# Designing a minibinder for a bacteriocin-protection protein

A tryptophan on a β-strand stands out in this site, among aliphatic side chains, lysines and arginines. The target is a bacterial bacteriocin-protection protein of the YdeI/OmpD-associated family, possibly one domain of it, and the binder has 64 residues. All structures and outcomes here are predictions, unsupported by experiment.

Target: MIATDKFEKIEIESSEDLRNWLTQNYLNTNSFWLITFKKSELKYVSRWDVLDELLCFGWIDGIRRKLDDKRTMQLISRRKVEHWAKSYKERVEKLIDEDKMHESGLKSIADSKLNGMWNFMDDVDNLIIPKDLKMALMQKTEAFDFFNTINDSSKRFVLRWLKIAKTEKTRQKRINQLVELSAKGEKLKGS

Starting binder: MSELKKKILKFAKLMGIPEEDLAFFAEDDDYTEDDAMDYLKSIKRVASEFLTEEEIKEGWREVQ

The predicted pose of the binder on its target:
């Protein structure tokens, strides 16, 4: 059982409150429940304002939970070694242009570029068919044609599924499965 | 509910995340693929405070 109730709670009434807390706490390696007021309340803080402050300091948002009728809470922590969503990259680029980034947020981006996570999903995000998949699909003409007809969401799901394979053996198994399904005109389950 | 979302919820339950922590994600029908992947990363982050990297990898593999 993962005991998420053990995490400390912090409550804010503005994005400035969050920035002040992060200024004092950005090096803390613990996870925290960030409590915010819902949109119906005067003290409302949007999740986008929260995200922008977190990104400024190299932190990241996480799972959300209802606290009560007026408040929600969201898990926040330092970003770990993990890939970047395209929208998050776009947000930090804007924050850099606006000169809002704290040095710890800039370091987080630099570290992600060095460890490979900044660009890790670029090919998936751009729907680039990797050479090994393309070659395998082209072994069966109907498989390649079918794959090119599925929508972008289904393509991205497949490409991501292949990208996260940890071994070449697993990757080849997944490619073979996809080719067989595509030759039958079937999408990968869940795509 | 998409198959990706179903797999993520199944994974979170397998990792032992309380159902009350998952209700917000489970009820949200307007999520994007990026939102779903962000939830998966968030689940892995919190799980890493309690489980080894190998246990987390095995859990995700199990729900595929």
């Amino acid at each position: 059982m993962i005991a998420t109730d053990k995490f400390e709670k912090i409550e804010i009434e503005s994005s400035e409150d969050l920035r002040n807390w992060l200024t004092q706490n950005y090096l803390n390696t613990n996870s925290f429940w960030l409590i915010t007021f819902k949109k119906s309340e005067l003290k409302y803080v949007s999740r986008w304002d929260v995200l922008d402050e977190l990104l400024c300091f190299g932190w990241i948002d996480g799972i959300r939970r209802k606290l009560d009728d007026k408040r929600t809470m969201q898990l926040i922590s330092r970003r770990k070694v993990e890939h970047w969503a395209k929208s998050y990259k776009e947000r930090v680029e804007k924050l850099i242009d606006e000169d809002k980034m704290h040095e710890s947020g800039l370091k987080s981006i630099a570290d992600s570029k060095l460890n490979g996570m900044w660009n890790f999903m670029d090919d998936v995000d751009n729907l680039i068919i990797p050479k090994d998949l393309k070659m395998a699909l082209m072994q069966k003409t109907e498989a390649f044609d079918f794959f090119n007809t599925i929508n972008d969401s289904s393509k991205r799901f497949v490409l991501r599924w292949l990208k996260i394979a940890k071994t070449e053996k697993t990757r080849q198994k997944r490619i073979n499965q996809l080719v067989e399904l595509s030759a039958k005109g079937e999408k990968l389950k869940g795509s | 509910m998409s198959e990706l979302k179903k797999k993520i919820l199944k994974f979170a339950k397998l990792m032992g995340i309380p159902e009350e922590d998952l209700a917000f994600f489970a009820e949200d029908d307007d999520y994007t693929e990026d939102d779903a992947m962000d939830y998966l990363k968030s689940i892995k982050r919190v799980a890493s405070e309690f489980l080894t990297e190998e246990e987390i990898k095995e859990g995700w593999r199990e729900v595929q």

Mutations are always in the binder, and each mutant is compared with the parent sequence, the best design so far.

## 1. G16E and D21L

Binder Gly16, in a loop, makes a backbone hydrogen bond with target Ile2. In helix 2, binder Asp21 hydrogen-bonds to target Thr4, touches Trp33 and forms a salt bridge with Arg65. What happens when both change?

Result: The mutant greatly underperforms in silico, with no reliable placement on the target. Leucine cannot make aspartate's polar bonds, though either mutation could be responsible.

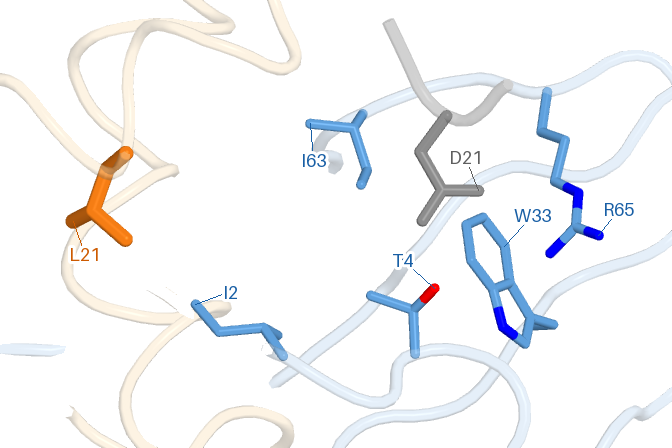
D21L overlaid on the parent pose, with the old side chain gray, the new orange, and target residues including Thr4, Trp33 and Arg65 blue. Dashes in these pictures mark polar contacts in a single prediction; some don't hold up in repeat predictions, and the text doesn't count them.

## 2. S42A

Binder Ser42, in helix 3, lies against target Gly62 and hydrogen-bonds to the Ile63 backbone. What does removing its hydroxyl do?

Result: S42A outperforms the parent sequence in silico and is carried forward. Alanine loses the hydrogen bond but still meets Gly62, suggesting that a small nonpolar group suits this close approach.

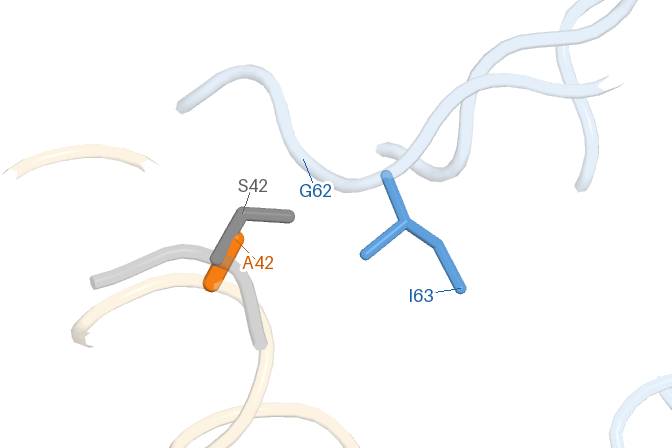
S42A beside target Gly62 and Ile63.

## 3. I17L and P18A

In the binder's loop, Ile17 rests on target Ile2, while Pro18 grazes target Ile2 and Thr4. How do leucine and alanine fare?

Result: The pair underperforms in silico by a wide margin, leaving the binding mode uncertain. Altered branching or the loss of proline's rigidity may disturb the loop.

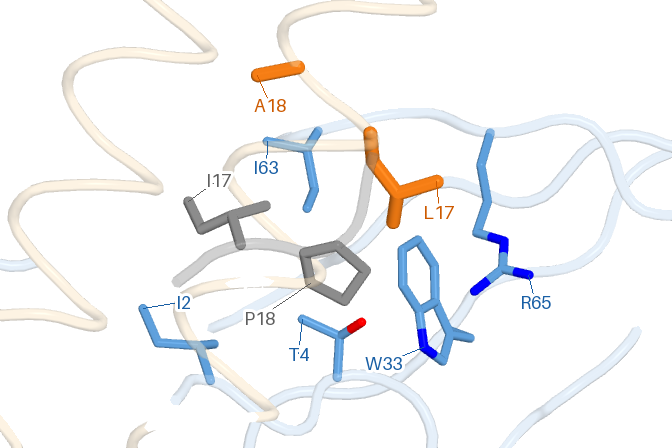
I17L and P18A overlaid on the parent pose near target Ile2 and Thr4.

## 4. G16S

Binder Gly16 bonds to target Ile2 through backbone alone. What if it gains a small side chain?

Result: Serine underperforms heavily in silico, and no convincing complex emerges. The loop may need a backbone shape or tight fit that favors glycine.

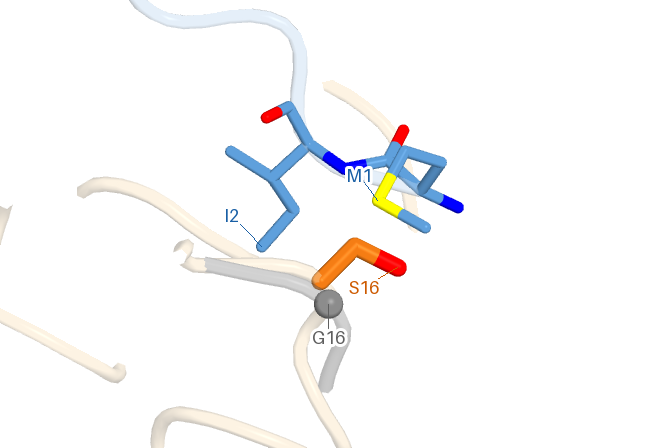
G16S overlaid on the parent pose near target Met1 and Ile2.

## 5. S48T

Binder Ser48, in helix 3, only brushes target Lys80. Does an extra methyl group matter?

Result: The mutant roughly ties in silico and is not kept. Thr48 has no persistent target contact, which suggests a peripheral position. Elsewhere, binder Phe24 picks up target Thr72.

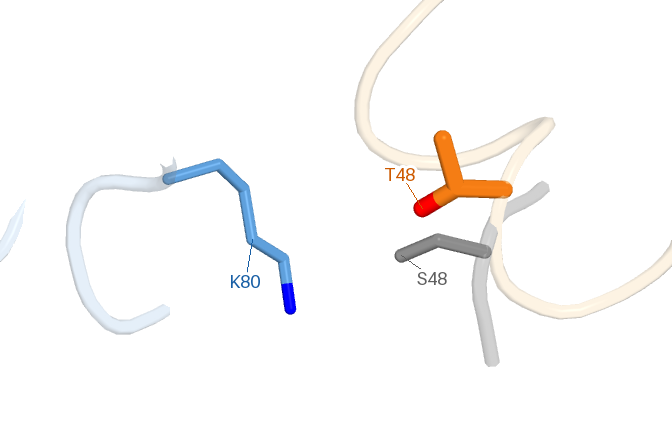
S48T beside target Lys80.

## 6. D21A and E49D

Binder Asp21 engages target Thr4, Trp33, Ile63 and Arg65. In helix 3, binder Glu49 touches target Phe7 and hydrogen-bonds to Ser31. What follows from shortening both?

Result: In silico, the mutant underperforms severely and cannot be placed with confidence. Alanine lacks the carboxylate and aspartate may fall short of Ser31, but their effects are not separated.

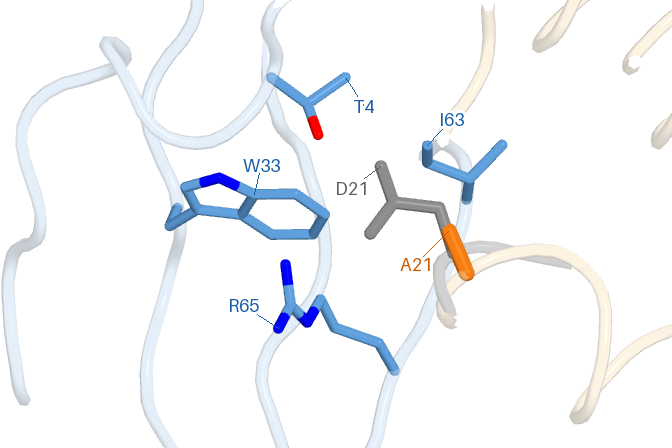
D21A overlaid on the parent pose near target Thr4, Trp33 and Arg65.

## 7. D21S

Binder Asp21 bonds with both target Thr4 and Arg65. How does a neutral hydroxyl compare?

Result: This single mutation greatly underperforms in silico, giving no dependable pose. Serine can hydrogen-bond, but probably lacks the reach and charge to serve both partners.

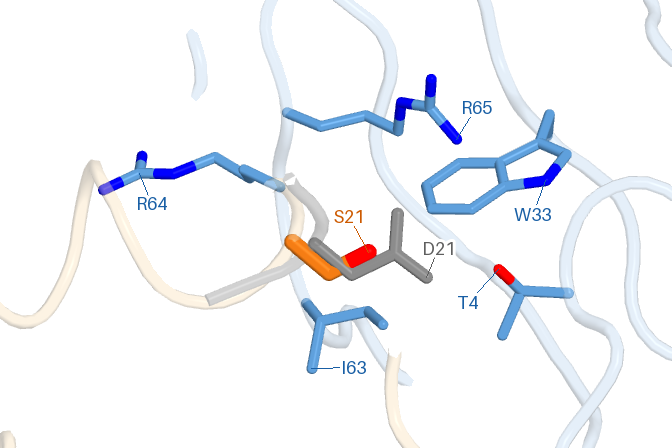
D21S overlaid on the parent pose near target Thr4, Trp33 and Arg65.

## 8. D34E and M37E

In helix 3, binder Asp34 forms a salt bridge with target Arg160, and binder Met37 leans on target Arg160 and Ile164. What do two glutamates do?

Result: Together they outperform in silico, and both join the parent sequence. Glu34 touches target Ala85 and hydrogen-bonds to Ser87, while Glu37 hydrogen-bonds to target His83 and contacts Arg160. Binder Glu33 also gains a hydrogen bond to the target's Phe157 backbone, and binder Gln64 one to target Arg174. Long acidic side chains seem to suit this polar, basic surface, though neither mutation can be credited alone.

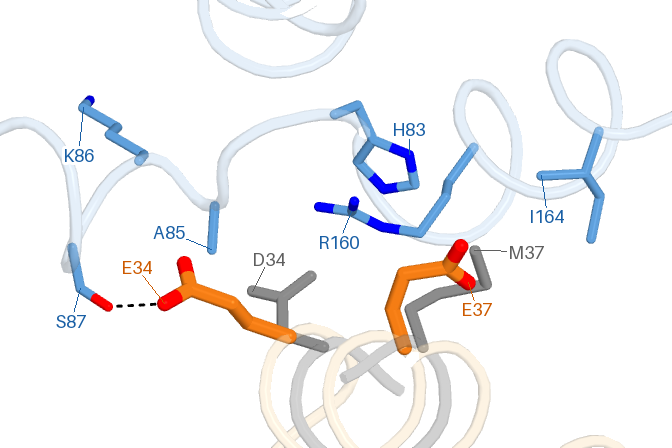
D34E and M37E among target His83, Ala85, Ser87 and Arg160.

## 9. F24I

Binder Phe24, in helix 2, spreads across target Arg64, Arg65, Lys66 and Thr72. What happens with a smaller hydrophobic residue?

Result: Isoleucine outperforms phenylalanine in silico and is kept. It touches only Arg64 and Arg65. It may fit their aliphatic stems more comfortably, but the contacts alone do not explain the gain.

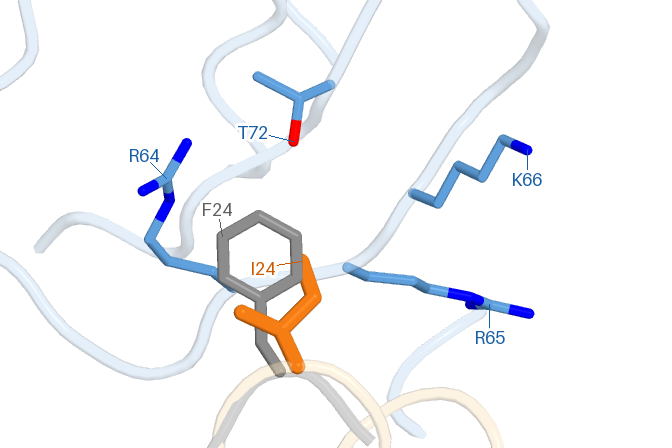
F24I beside target Arg64, Arg65, Lys66 and Thr72.

## 10. D38I and E62A

Binder Asp38, in helix 3, scarcely reaches target Ala85 and Tyr88, and binder Glu62, in helix 4, has no regular target partner. What if both become nonpolar?

Result: The mutant outperforms in silico and becomes the parent sequence. Ile38 nestles against Ala85 and Tyr88, while Ala62 stays off the interface. The new hydrophobic contact is the likelier cause, although it is not tested alone.

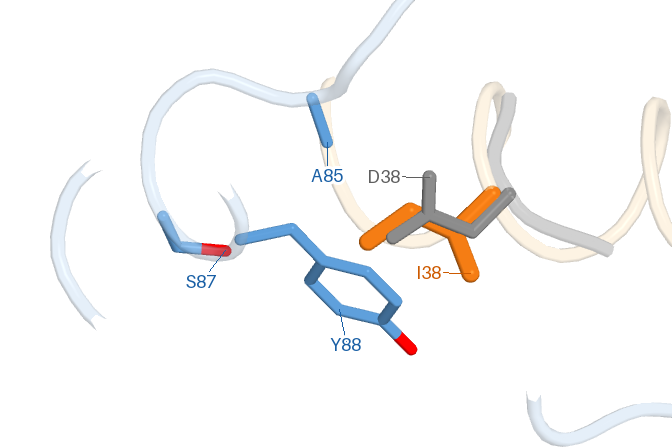
D38I beside target Ala85, Ser87 and Tyr88.

## 11. K41Q

Binder Lys41, in helix 3, runs along target Glu82 and His83 and hydrogen-bonds to the latter's backbone. How does uncharged glutamine compare?

Result: The two are about level in silico, so lysine stays. Gln41 retains only the packing against His83, and binder Gln64 gains a hydrogen bond to target Arg174. The positive charge appears dispensable.

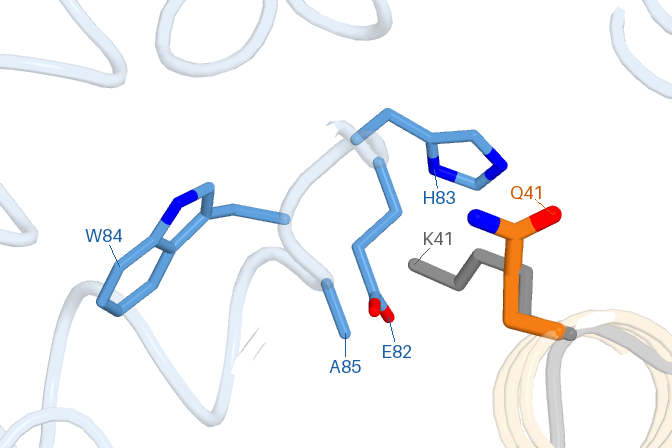
K41Q beside target Glu82 and His83.

## 12. D21E

Binder Asp21 sits among target Thr4, Trp33, Ile63 and Arg65. What does the same charge on a longer side chain do?

Result: Glutamate underperforms drastically in silico, with no trustworthy arrangement of the complex. Taken with serine, alanine and leucine, this suggests that the position needs both aspartate's charge and its length.

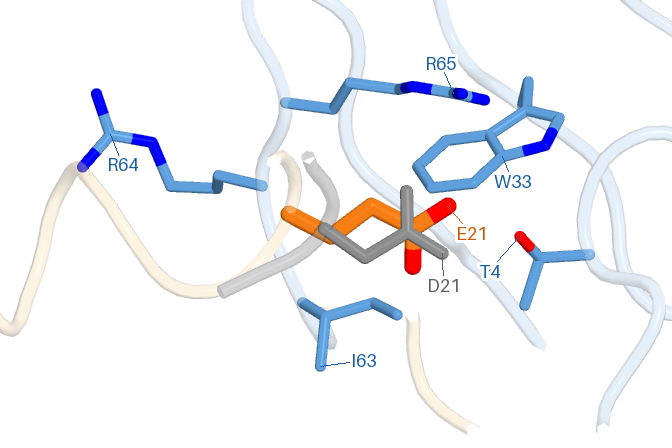
D21E overlaid on the parent pose near target Thr4, Trp33 and Arg65.

## 13. A23T

Binder Ala23, in helix 2, makes no lasting target contact. What does threonine change?

Result: Performance in silico is essentially unchanged, and alanine remains. Thr23 finds no partner either, which may explain the tie. Target Arg160 gains packing from binder Glu37 and loses it from binder Glu33.

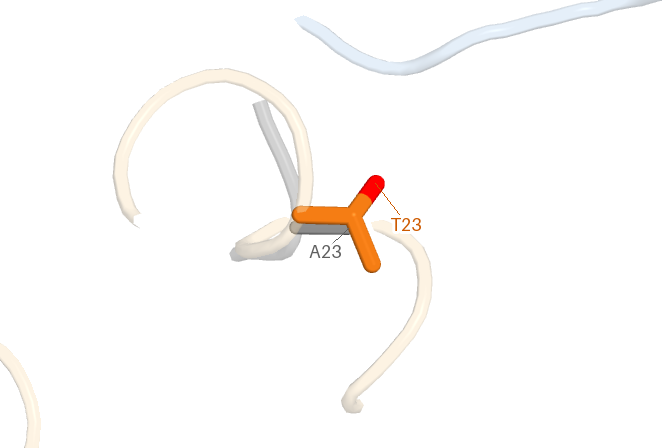
A23T, with no target residue close enough to draw.

## 14. E53K

Binder Glu53, in helix 4, has no consistent contact with the target. Does reversing its charge matter?

Result: The mutant about matches the parent sequence in silico and is set aside. Lys53 also lacks a target partner, so its charge probably matters little. Elsewhere, binder Pro18 comes to touch target Met1.

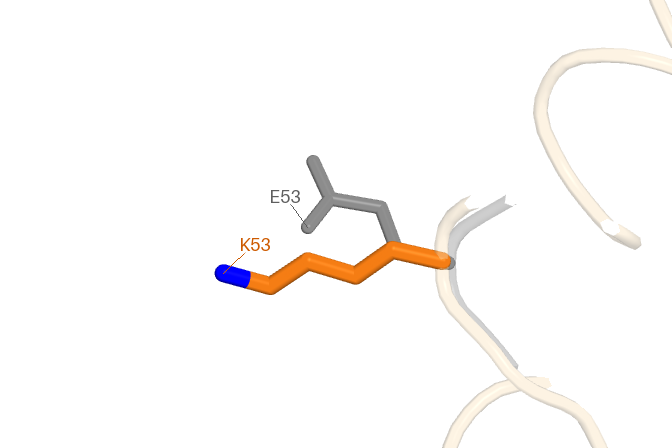
E53K, with no target residue near enough to show.

## 15. E34D and R45E

Binder Glu34 touches target Ala85 and hydrogen-bonds to Ser87 and the backbones of Lys86 and Ser87. Also in helix 3, binder Arg45 contacts target Ile60 and Lys80, bonds to the Asp61 backbone and pairs with Glu82. What comes of shortening one and reversing the other's charge?

Result: The combination underperforms sharply in silico, without a credible docked structure. Glu45 may repel target Glu82, and Asp34 may miss glutamate's partners; the share of each is unknown.

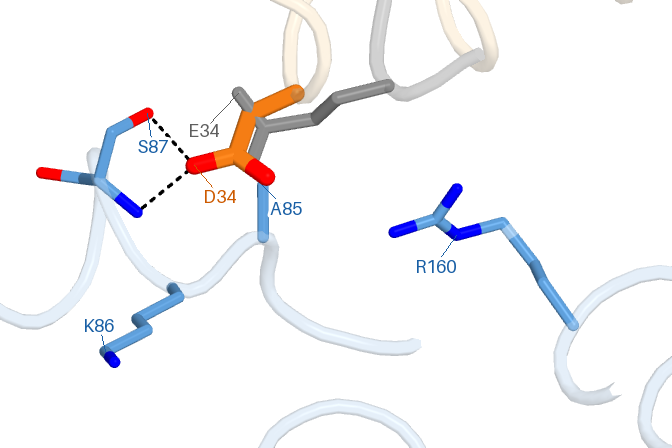
E34D near target Ala85, Lys86, Ser87 and Arg160.

## 16. E33A and E34Y

Binder Glu33, in helix 3, touches target Phe157 and forms a salt bridge with Arg160, while binder Glu34 bonds to target Lys86 and Ser87. How do alanine and tyrosine compare?

Result: They underperform in silico and are dropped. Ala33 merely skims Phe157, and Tyr34 touches target Ala85 without glutamate's hydrogen bonds. Lost polar contacts at either position could explain the decline.

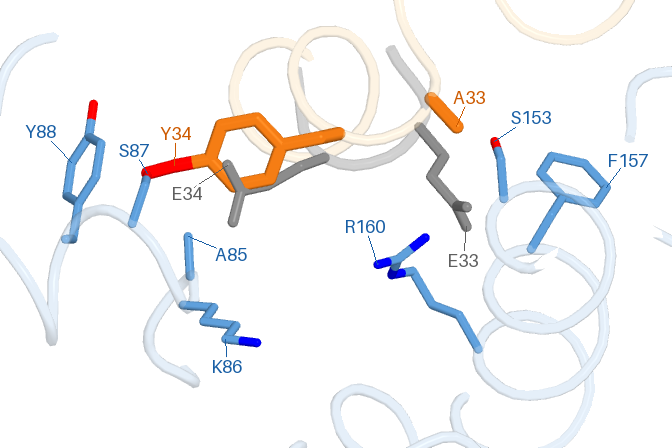
E33A and E34Y near target Ala85, Ser87, Phe157 and Arg160.

## 17. G16K and V46D

Binder Gly16 bonds to the target's Ile2 backbone, and binder Val46, in helix 3, sits against target Phe7 and Leu75. What happens when both become charged?

Result: The mutant greatly underperforms in silico, and its pose shifts. Lys16 touches target Met1 and loses the backbone bond. Asp46 leaves Phe7, keeps Leu75 and bonds to the target's Ile63 backbone. Binder Ile17 loses target Ile2, and binder Glu20 trades target Arg65 for Lys66. A charge in a hydrophobic patch is probably costly, but G16S suggests that losing glycine could suffice.

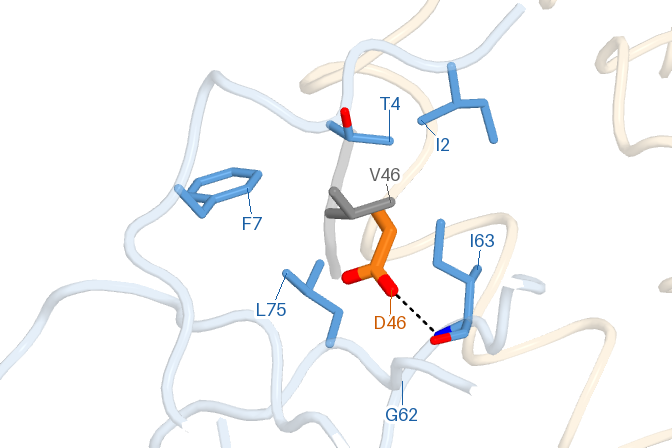
V46D near target Phe7, Ile63 and Leu75.

## What does this target want from a binder?

The best design carries S42A, D34E, M37E, F24I, D38I and E62A, and it far outperforms the starting binder in silico.

Final binder: MSELKKKILKFAKLMGIPEEDLAIFAEDDDYTEEDAEIYLKAIKRVASEFLTEEEIKEGWRAVQ

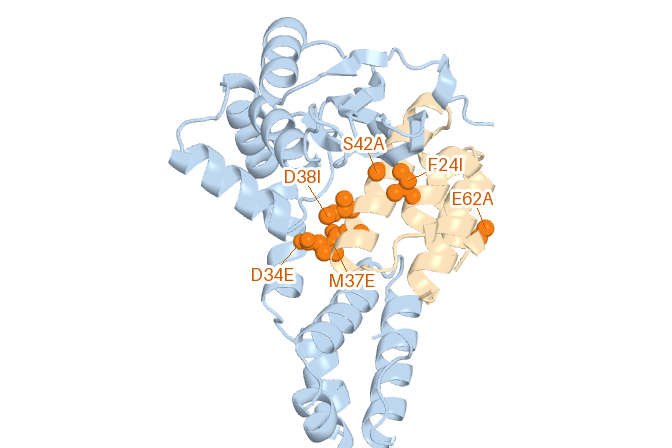
The final complex, with the target pale blue, the binder pale orange and the mutated side chains as orange spheres.

In the binder's loop and helix 2, the predictions favor Gly16 and Ile17 against target Ile2, and specifically aspartate at position 21, between target Thr4, Trp33 and Arg65. Binder Glu20 adds a salt bridge to that arginine, with a compact hydrophobic Ile24 alongside.

Along helix 3, they favor glutamates at 33, 34 and 37 facing target Arg160, Ser87 and His83, then nonpolar Ile38 by target Tyr88 and small Ala42 over target Gly62. The modelled interface also retains binder Arg45 opposite target Glu82, binder Glu49 by target Ser31, and hydrophobic binder residues Tyr39, Val46 and Phe50 around target Ile63 and Phe7, though none is varied alone.

The predictions argue against replacing binder Gly16 or Asp21. On the weaker evidence of paired mutations, they also discourage reshaping the loop, removing the acids at 33 and 34, or placing acids at 45 and 46. Binder positions 23, 41, 48 and 53 tolerate the substitutions tried, with no clear predicted gain.